# Reshaping a minibinder against a Roadblock/LC7 domain protein

The target was a Roadblock/LC7 domain-containing protein from Xanthomonadales.

Target sequence: MSANTVPFPVQSRQFGKYFEYSRYNEVVRAMHGMLAGIPDGQACVLSTLDGHHLAHAAAPMLDAPRLAAVSSSLANMAETLTRDLGQHGFVDMVVQTDGGIAVIQRVPRPGQQMVMLTATGHETNPGLLASLTRHCATTISTLCTPSRDR

Starting binder: PEPVEIEIEKINDLGSLKATAKTEDDEMTLYLNPQENGTYIVFGKDNDGDPQEAEVAVLDEDLSIEEIAAVVFREMVKAKREGIAGIRVTIR

This is the structural model for those sequences.
């Protein structure tokens, strides 16, 4: 028996701050479950608002930690825009590309929110994608470590 | 190599396991999360420490879960000492 070990740049996976480690597969299953219902689904990435990758369901070639950093930056900019418009929070952000559609939504949690990115090809309706993403985000929110403000 | 004392506990019905691993000098709790492709996502946590993470591929079908946990523990302890938070481990 032998082991070959290489560094893997996870940057700062902080899963334990938001979930019990025993819930990792429940979180990943919710994301895979959503994508399985989307024929042209490509990725789902969960991150902190600070850009830390927490979990994902995506093809191996996609850089989930980088997507986490980008999606958190976009979410923070959307919050700034919403505030400058005199509003209280963005609902979702839709990004249309030459290869498909991405939706970015907040995942509410007492204390500190998370961000979810879902990406598909062009076959998925943006409104449907936003609805499916919100449902997945709600499921994941129920899995978070209980709030200390109770 | 120094023998690793391993105690295993099932923690959910999705196959996740908690392994308490220790040697004379080091102790870590491992959360082993089997994936559909036969790999594991493993989190390691010591008494004081920042969490560590491993992606683990097991190519030897005859290894027990205790043997897998022991190898991952040793690799995570080594990575921790080098300031490395995440590793990819292939066990043969």
């Amino acid at each position: 028996m032998s082991a070959n070990t290489v560094p893997f740049p996870v940057q700062s996976r902080q899963f334990g701050k938001y979930f019990e480690y025993s819930r990792y597969n429940e979180v990943v299953r919710a994301m895979h479950g959503m994508l399985a219902g989307i024929p042209d689904g490509q990725a789902c990435v969960l991150s902190t608002l600070d850009g830390h990758h927490l979990a994902h369901a995506a093809a191996p070639m996609l850089d989930a930690p980088r997507l986490a950093a980008v999606s958190s930056s976009l979410a923070n900019m959307a919050e700034t825009l919403t505030r400058d418009l005199g509003q209280h929070g963005f609902v979702d952000m839709v990004v249309q590309t030459d290869g498909g559609i991405a939706v970015i939504q907040r995942v509410p949690r007492p204390g500190q929110q998370m961000v979810m990115l879902t990406a598909t090809g062009h076959e998925t309706n943006p409104g449907l994608l936003a609805s499916l993403t919100r449902h997945c985000a709600t499921t994941i929110s129920t899995l978070c470590t209980p709030s200390r403000d109770r | 190599p120094e023998p690793v004392e391993i105690e295993i506990e099932k923690i959910n019905d999705l196959g996740s396991l908690k392994a308490t691993a220790k040697t004379e000098d080091d102790e870590m709790t491992l959360y082993l999360n089997p994936q559909e492709n036969g790999t594991y996502i493993v989190f390691g946590k010591d008494n004081d420490g920042d969490p560590q993470e491993a992606e683990v591929a097991v190519l030897d079908e005859d290894l027990s879960i205790e043997e897998i946990a022991a190898v991952v523990f040793r690799e995570m302890v080594k990575a921790k000492r080098e300031g490395i938070a995440g590793i990819r481990v292939t066990i043969r």

All structures and binding outcomes here were computed from modelled complexes, and none was measured.

## Step 1: Leu14Ile, Asn33Gln and Arg88Val

Next to the starting design, our first reference, the Leu14Ile, Asn33Gln and Arg88Val variant was predicted to bind far worse. The binder's loop residue Leu14 had rested on the target's helix at Asn25, Glu26 and Arg29, and Asn33 on Tyr24 and Asn25. Binder Arg88 had paired its backbone with target Val6 and leaned on Phe8. The variant could not be placed reliably, so no single substitution could be blamed.

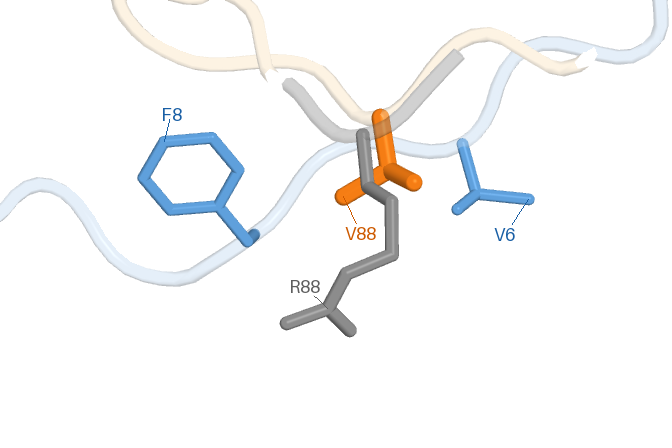
Arg88Val beside target Val6 and Phe8, with the old side chain gray, the new one orange and the target's residues blue. Dashes in these pictures mark polar contacts in a single prediction; the text counts only contacts that most of the models share.

## Step 2: Val89Ile

When Val89Ile was introduced into the reference, predicted binding was essentially unchanged. This position, in the binder's sixth strand, lay against target Thr5 with either side chain. Both are hydrophobic, β-branched and well suited to a strand, and the extra carbon apparently added little. Valine stayed.

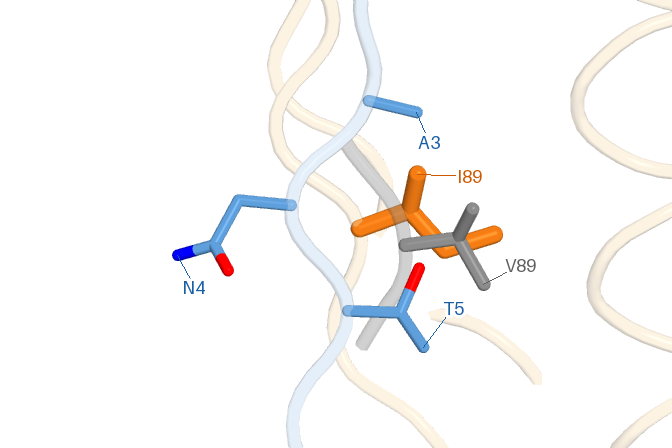
Val89Ile with target Ala3, Asn4 and Thr5.

## Step 3: Ser16Tyr

Ser16Tyr seemed to hurt binding in the prediction. Ser16, in a binder loop, had only grazed the target's Ser22 and Asn25, and with tyrosine the model found no convincing arrangement of the complex. A bulky ring may have crowded the helix there, though no contacts were available to confirm it. Serine was retained.

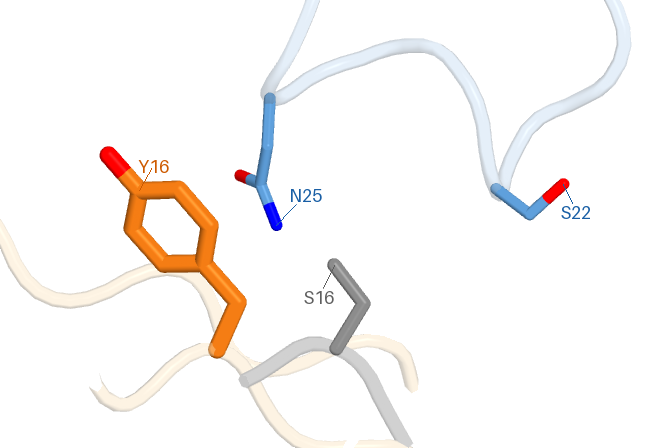
Ser16Tyr near target Ser22 and Asn25.

## Step 4: Leu14Trp

Compared with the reference, the Leu14Trp variant was expected to bind about equally well. Tryptophan kept leucine's contacts with target Glu26 and Arg29 but gave up Asn25. The long side chains of glutamate and arginine can support an indole ring, which perhaps offset the loss. The reference kept leucine.

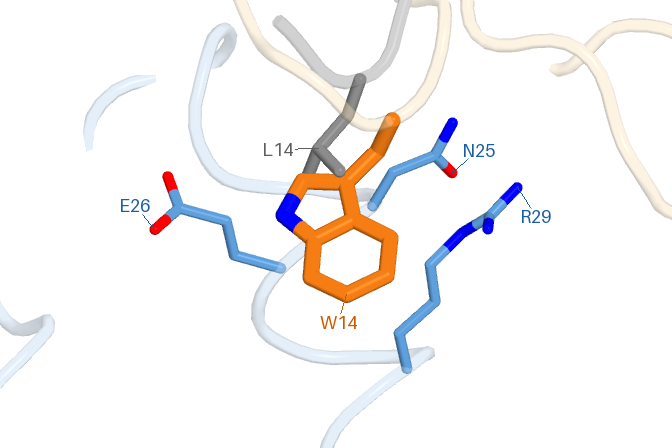
Leu14Trp with target Asn25, Glu26 and Arg29.

## Step 5: Phe43Leu, Glu55Phe and Gly86Tyr

With Phe43Leu, Glu55Phe and Gly86Tyr introduced together, modelled binding was greatly weakened. Phe43, in the binder's fourth strand, had nestled among the target's Phe15, Tyr21 and Tyr24. Binder Glu55 had touched target Phe8, to which Gly86 made a backbone hydrogen bond. No trustworthy complex emerged. Lost aromatic packing or new bulk near Phe8 could each have been responsible, and all three substitutions were dropped.

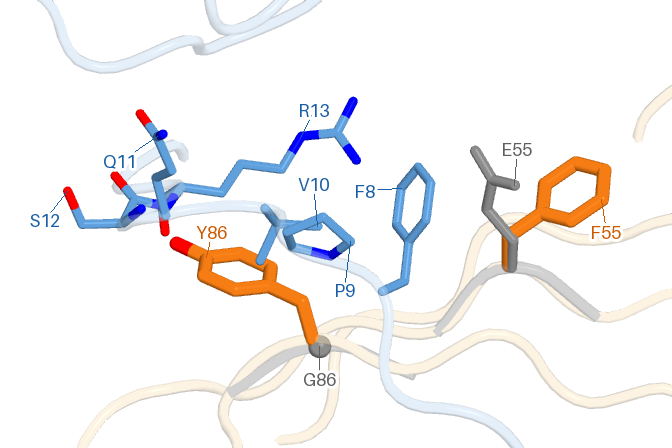
Gly86Tyr and Glu55Phe, laid onto the reference pose, beside target Phe8 through Arg13.

## Step 6: Asn33His

Asn33His appeared to help predicted binding a great deal. In the binder's third strand, asparagine had simply lain against target Tyr24 and Asn25. Histidine kept those contacts, reached Ser22 and formed a hydrogen bond to the backbone of Tyr21.

Imidazole offers both a flat packing face and polar nitrogens, a combination that probably suited this partly aromatic, partly polar stretch of helix. The gain came even though binder Asn12 lost its hydrogen bond to the target's Ser22 backbone. This variant became the reference.

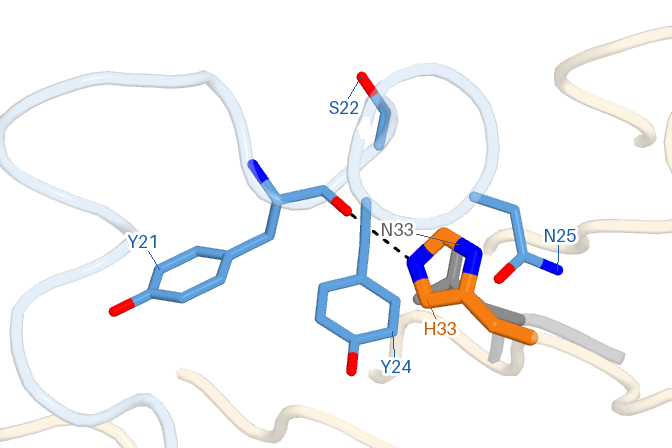
Asn33His with target Tyr21, Ser22, Tyr24 and Asn25.

## Step 7: Pro51Arg, Glu53Lys and Arg88Glu

Against the new reference, the Pro51Arg, Glu53Lys and Arg88Glu variant was predicted to bind far worse. In the binder's fifth strand, Pro51 had sat on target Tyr21, while Glu53 had touched Val10 and Ser12 and hydrogen-bonded to the backbone of Gln11 and Ser12. Binder Arg88 had still been lying on target Phe8.

Lysine cannot accept hydrogen bonds as a carboxylate does, which offered one possible explanation. With two charge reversals, an added charge and no dependable model, however, the cause stayed open. None was kept.

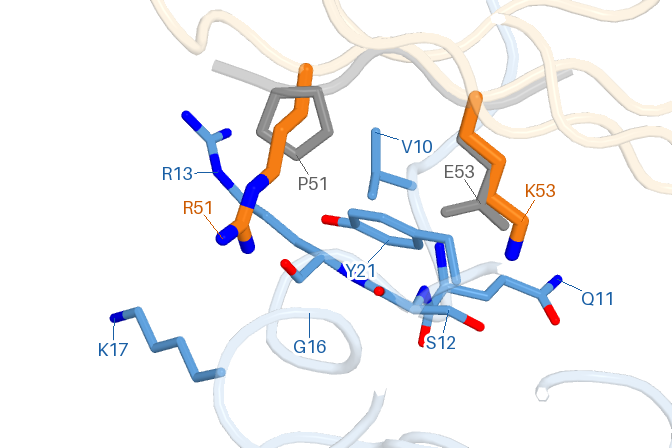
Pro51Arg and Glu53Lys, laid onto the reference pose, with target Val10 through Arg13, Gly16, Lys17 and Tyr21.

## Step 8: Arg88Ser

When Arg88Ser was introduced alone, computed binding was weakened. Serine preserved the backbone hydrogen bond to target Val6 but no longer reached Phe8, and binder Glu53 also lost its bond to the target's Ser12 backbone. Arginine's long side chain probably mattered as a cover for the phenyl ring. The earlier valine and glutamate variants fitted that reading, although both carried other changes. Arginine stayed.

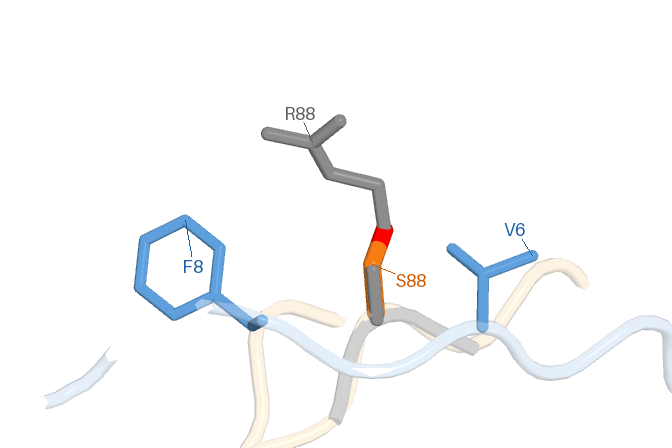
Arg88Ser with target Val6 and Phe8.

## Step 9: Arg92Glu

Arg92Glu looked neutral for predicted binding. The binder's C-terminal residue made the same backbone hydrogen bond to target Ser2 whichever charge it carried. The main chain seemed to do the work at this end of the paired strands, and the reference was left as it was.

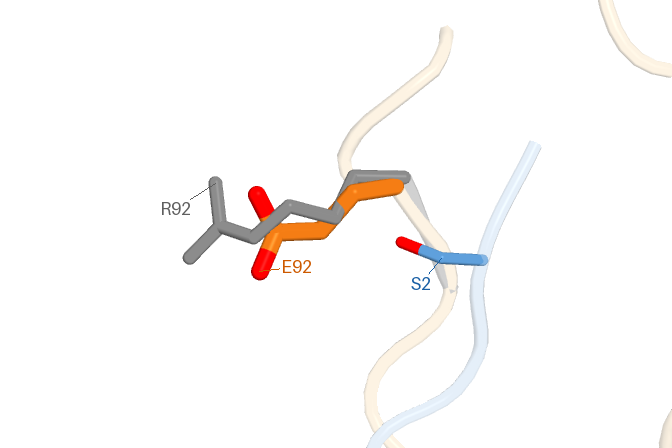
Arg92Glu beside target Ser2.

## Step 10: Gly86Phe, Thr90Arg and Ile91Phe

Relative to the reference, the Gly86Phe, Thr90Arg and Ile91Phe variant was expected to bind far worse. All three lay in the binder's sixth strand, where Gly86 and Thr90 had paired with the backbone of target Phe8 and Asn4, and Ile91 had touched Met1. The position of the binder became uncertain, and the variant was discarded. As in step 5, a ring had replaced Gly86, which suggested limited room there, but that change was never tested alone.

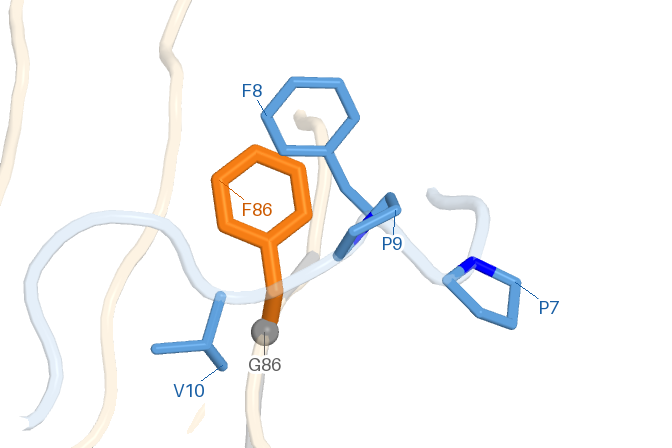
Gly86Phe, laid onto the reference pose, with target Pro7, Phe8, Pro9 and Val10.

## Step 11: Thr90Asn

Introducing Thr90Asn left modelled binding about where it had been. Asparagine maintained the binder's backbone hydrogen bond to target Asn4. Since that bond did not involve the side chain, one small polar residue could apparently stand in for another. Threonine remained.

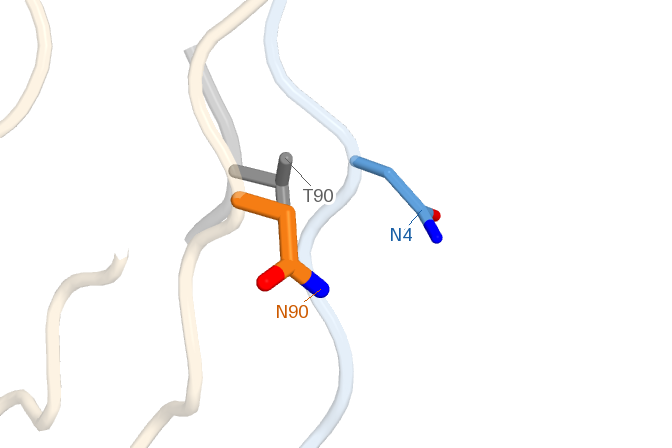
Thr90Asn beside target Asn4.

## Step 12: His33Phe

His33Phe seemed to hurt predicted binding severely. Phenylalanine still lay against target Tyr21, Ser22, Tyr24 and Asn25, but it could not make histidine's hydrogen bond to the Tyr21 backbone. Elsewhere, binder Tyr31 lost contact with target Ser22, and binder Ser16 gained a hydrogen bond to target Asn25.

A ring alone was thus not enough. Both asparagine and phenylalanine lacked the bond to Tyr21 and fared much worse than histidine, so that bond probably accounted for much of its advantage. Histidine was kept.

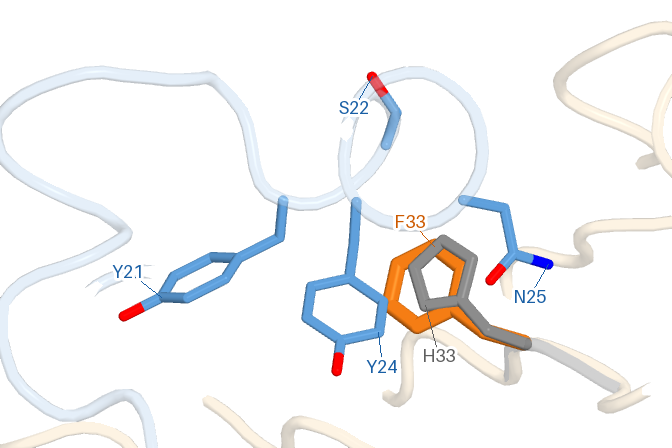
His33Phe with target Tyr21, Ser22, Tyr24 and Asn25.

## Step 13: Leu14Asn, Phe43Trp and Glu75Asp

Next to the reference, the Leu14Asn, Phe43Trp and Glu75Asp variant was predicted to bind far worse. Binder Leu14 had covered target Asn25, Glu26 and Arg29, and Phe43 had met Ser12, Tyr21 and Tyr24. Glu75, on the binder's helix, had hydrogen-bonded to target Thr5.

No credible complex was obtained. Asparagine might have offered too little nonpolar surface, tryptophan too much bulk or aspartate too little reach, but these effects could not be separated. The reference stood.

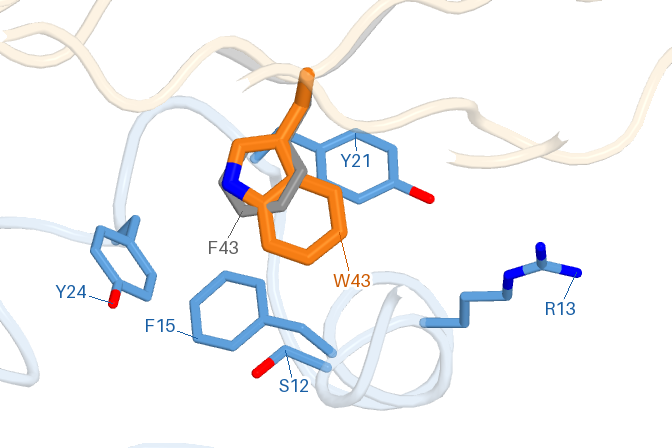
Phe43Trp with target Ser12, Arg13, Phe15, Tyr21 and Tyr24.

## Step 14: Glu55Lys

When Glu55Lys was introduced, predicted binding improved. Lysine, in the binder's fifth strand, lay against target Phe8 just as glutamate had, while binder Glu53 stopped packing against target Ser12. A long, positively charged side chain can sit favorably on an aromatic ring, but the contacts themselves did not explain the gain. The variant became the reference.

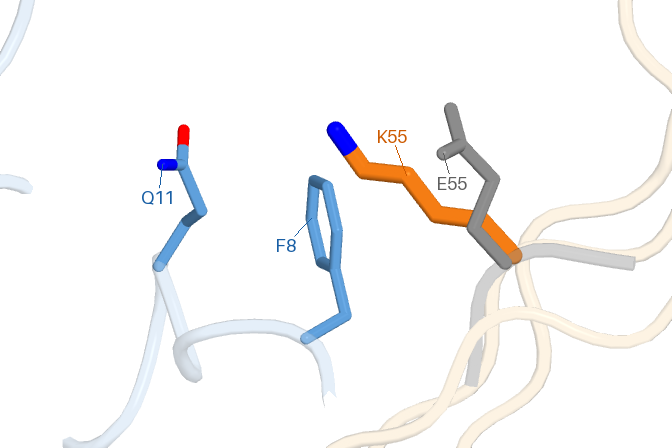
Glu55Lys with target Phe8 and Gln11.

## Step 15: Leu17Tyr, Pro51Val and Lys55Glu

Together, Leu17Tyr, Pro51Val and Lys55Glu seemed to help binding in the model. Position 17, in the binder's second strand, had no persistent contact with the target before or after. Val51 took over proline's contact with target Tyr21, the restored Glu55 still touched Phe8, and binder Glu53 gained packing against target Gln11.

Valine generally suits a strand better than proline and may have steadied this one. Undoing the previous step's favorable substitution suggested that the benefit came from position 17, position 51 or the combination, but nothing isolated it. All three were carried forward.

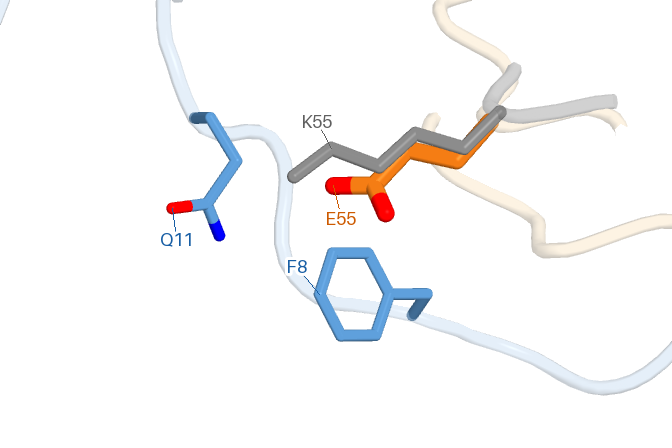
Lys55Glu with target Phe8 and Gln11.

## What the target wants from a binder

The step 15 design was the best overall and was predicted to bind far better than the start, with a confidently modelled interface. Its net substitutions were Leu17Tyr, Asn33His and Pro51Val.

Final binder: PEPVEIEIEKINDLGSYKATAKTEDDEMTLYLHPQENGTYIVFGKDNDGDVQEAEVAVLDEDLSIEEIAAVVFREMVKAKREGIAGIRVTIR

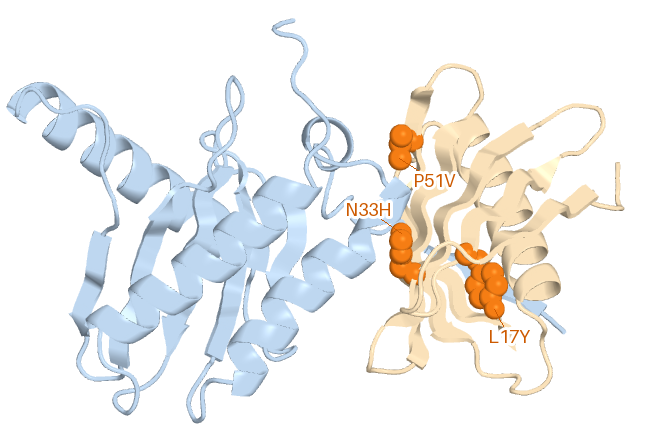
The final complex, with the target pale blue, the binder pale orange and side chains that differ from the start shown as orange spheres.

The predictions favored a binder that held both the target's N-terminal strand and its helix around Tyr21 to Arg29. Along the strand, binder positions 86, 88, 90 and 92 paired through their backbones with target Phe8, Val6, Asn4 and Ser2. Position 90 tolerated asparagine and 92 a charge reversal, whereas 88 favored arginine over serine, probably to reach Phe8. Valine or isoleucine served at 89, and binder Leu63, Val71 and Ile91 surrounded target Met1.

At the helix, the clearest preference was for histidine at binder position 33, able both to pack and to hydrogen-bond to the target's Tyr21 backbone. The best design also kept a sizeable hydrophobic residue at 14, Phe43 against the target's tyrosines, and Glu53 and Glu75 as hydrogen-bond partners. Either lysine or glutamate could occupy 55, depending on context.

The predictions argued against phenylalanine at 33, serine at 88 and tyrosine at 16. Rings at 86, resizing Phe43 and reversing the charge of Glu53 deserved caution too, though they were seen only alongside other substitutions.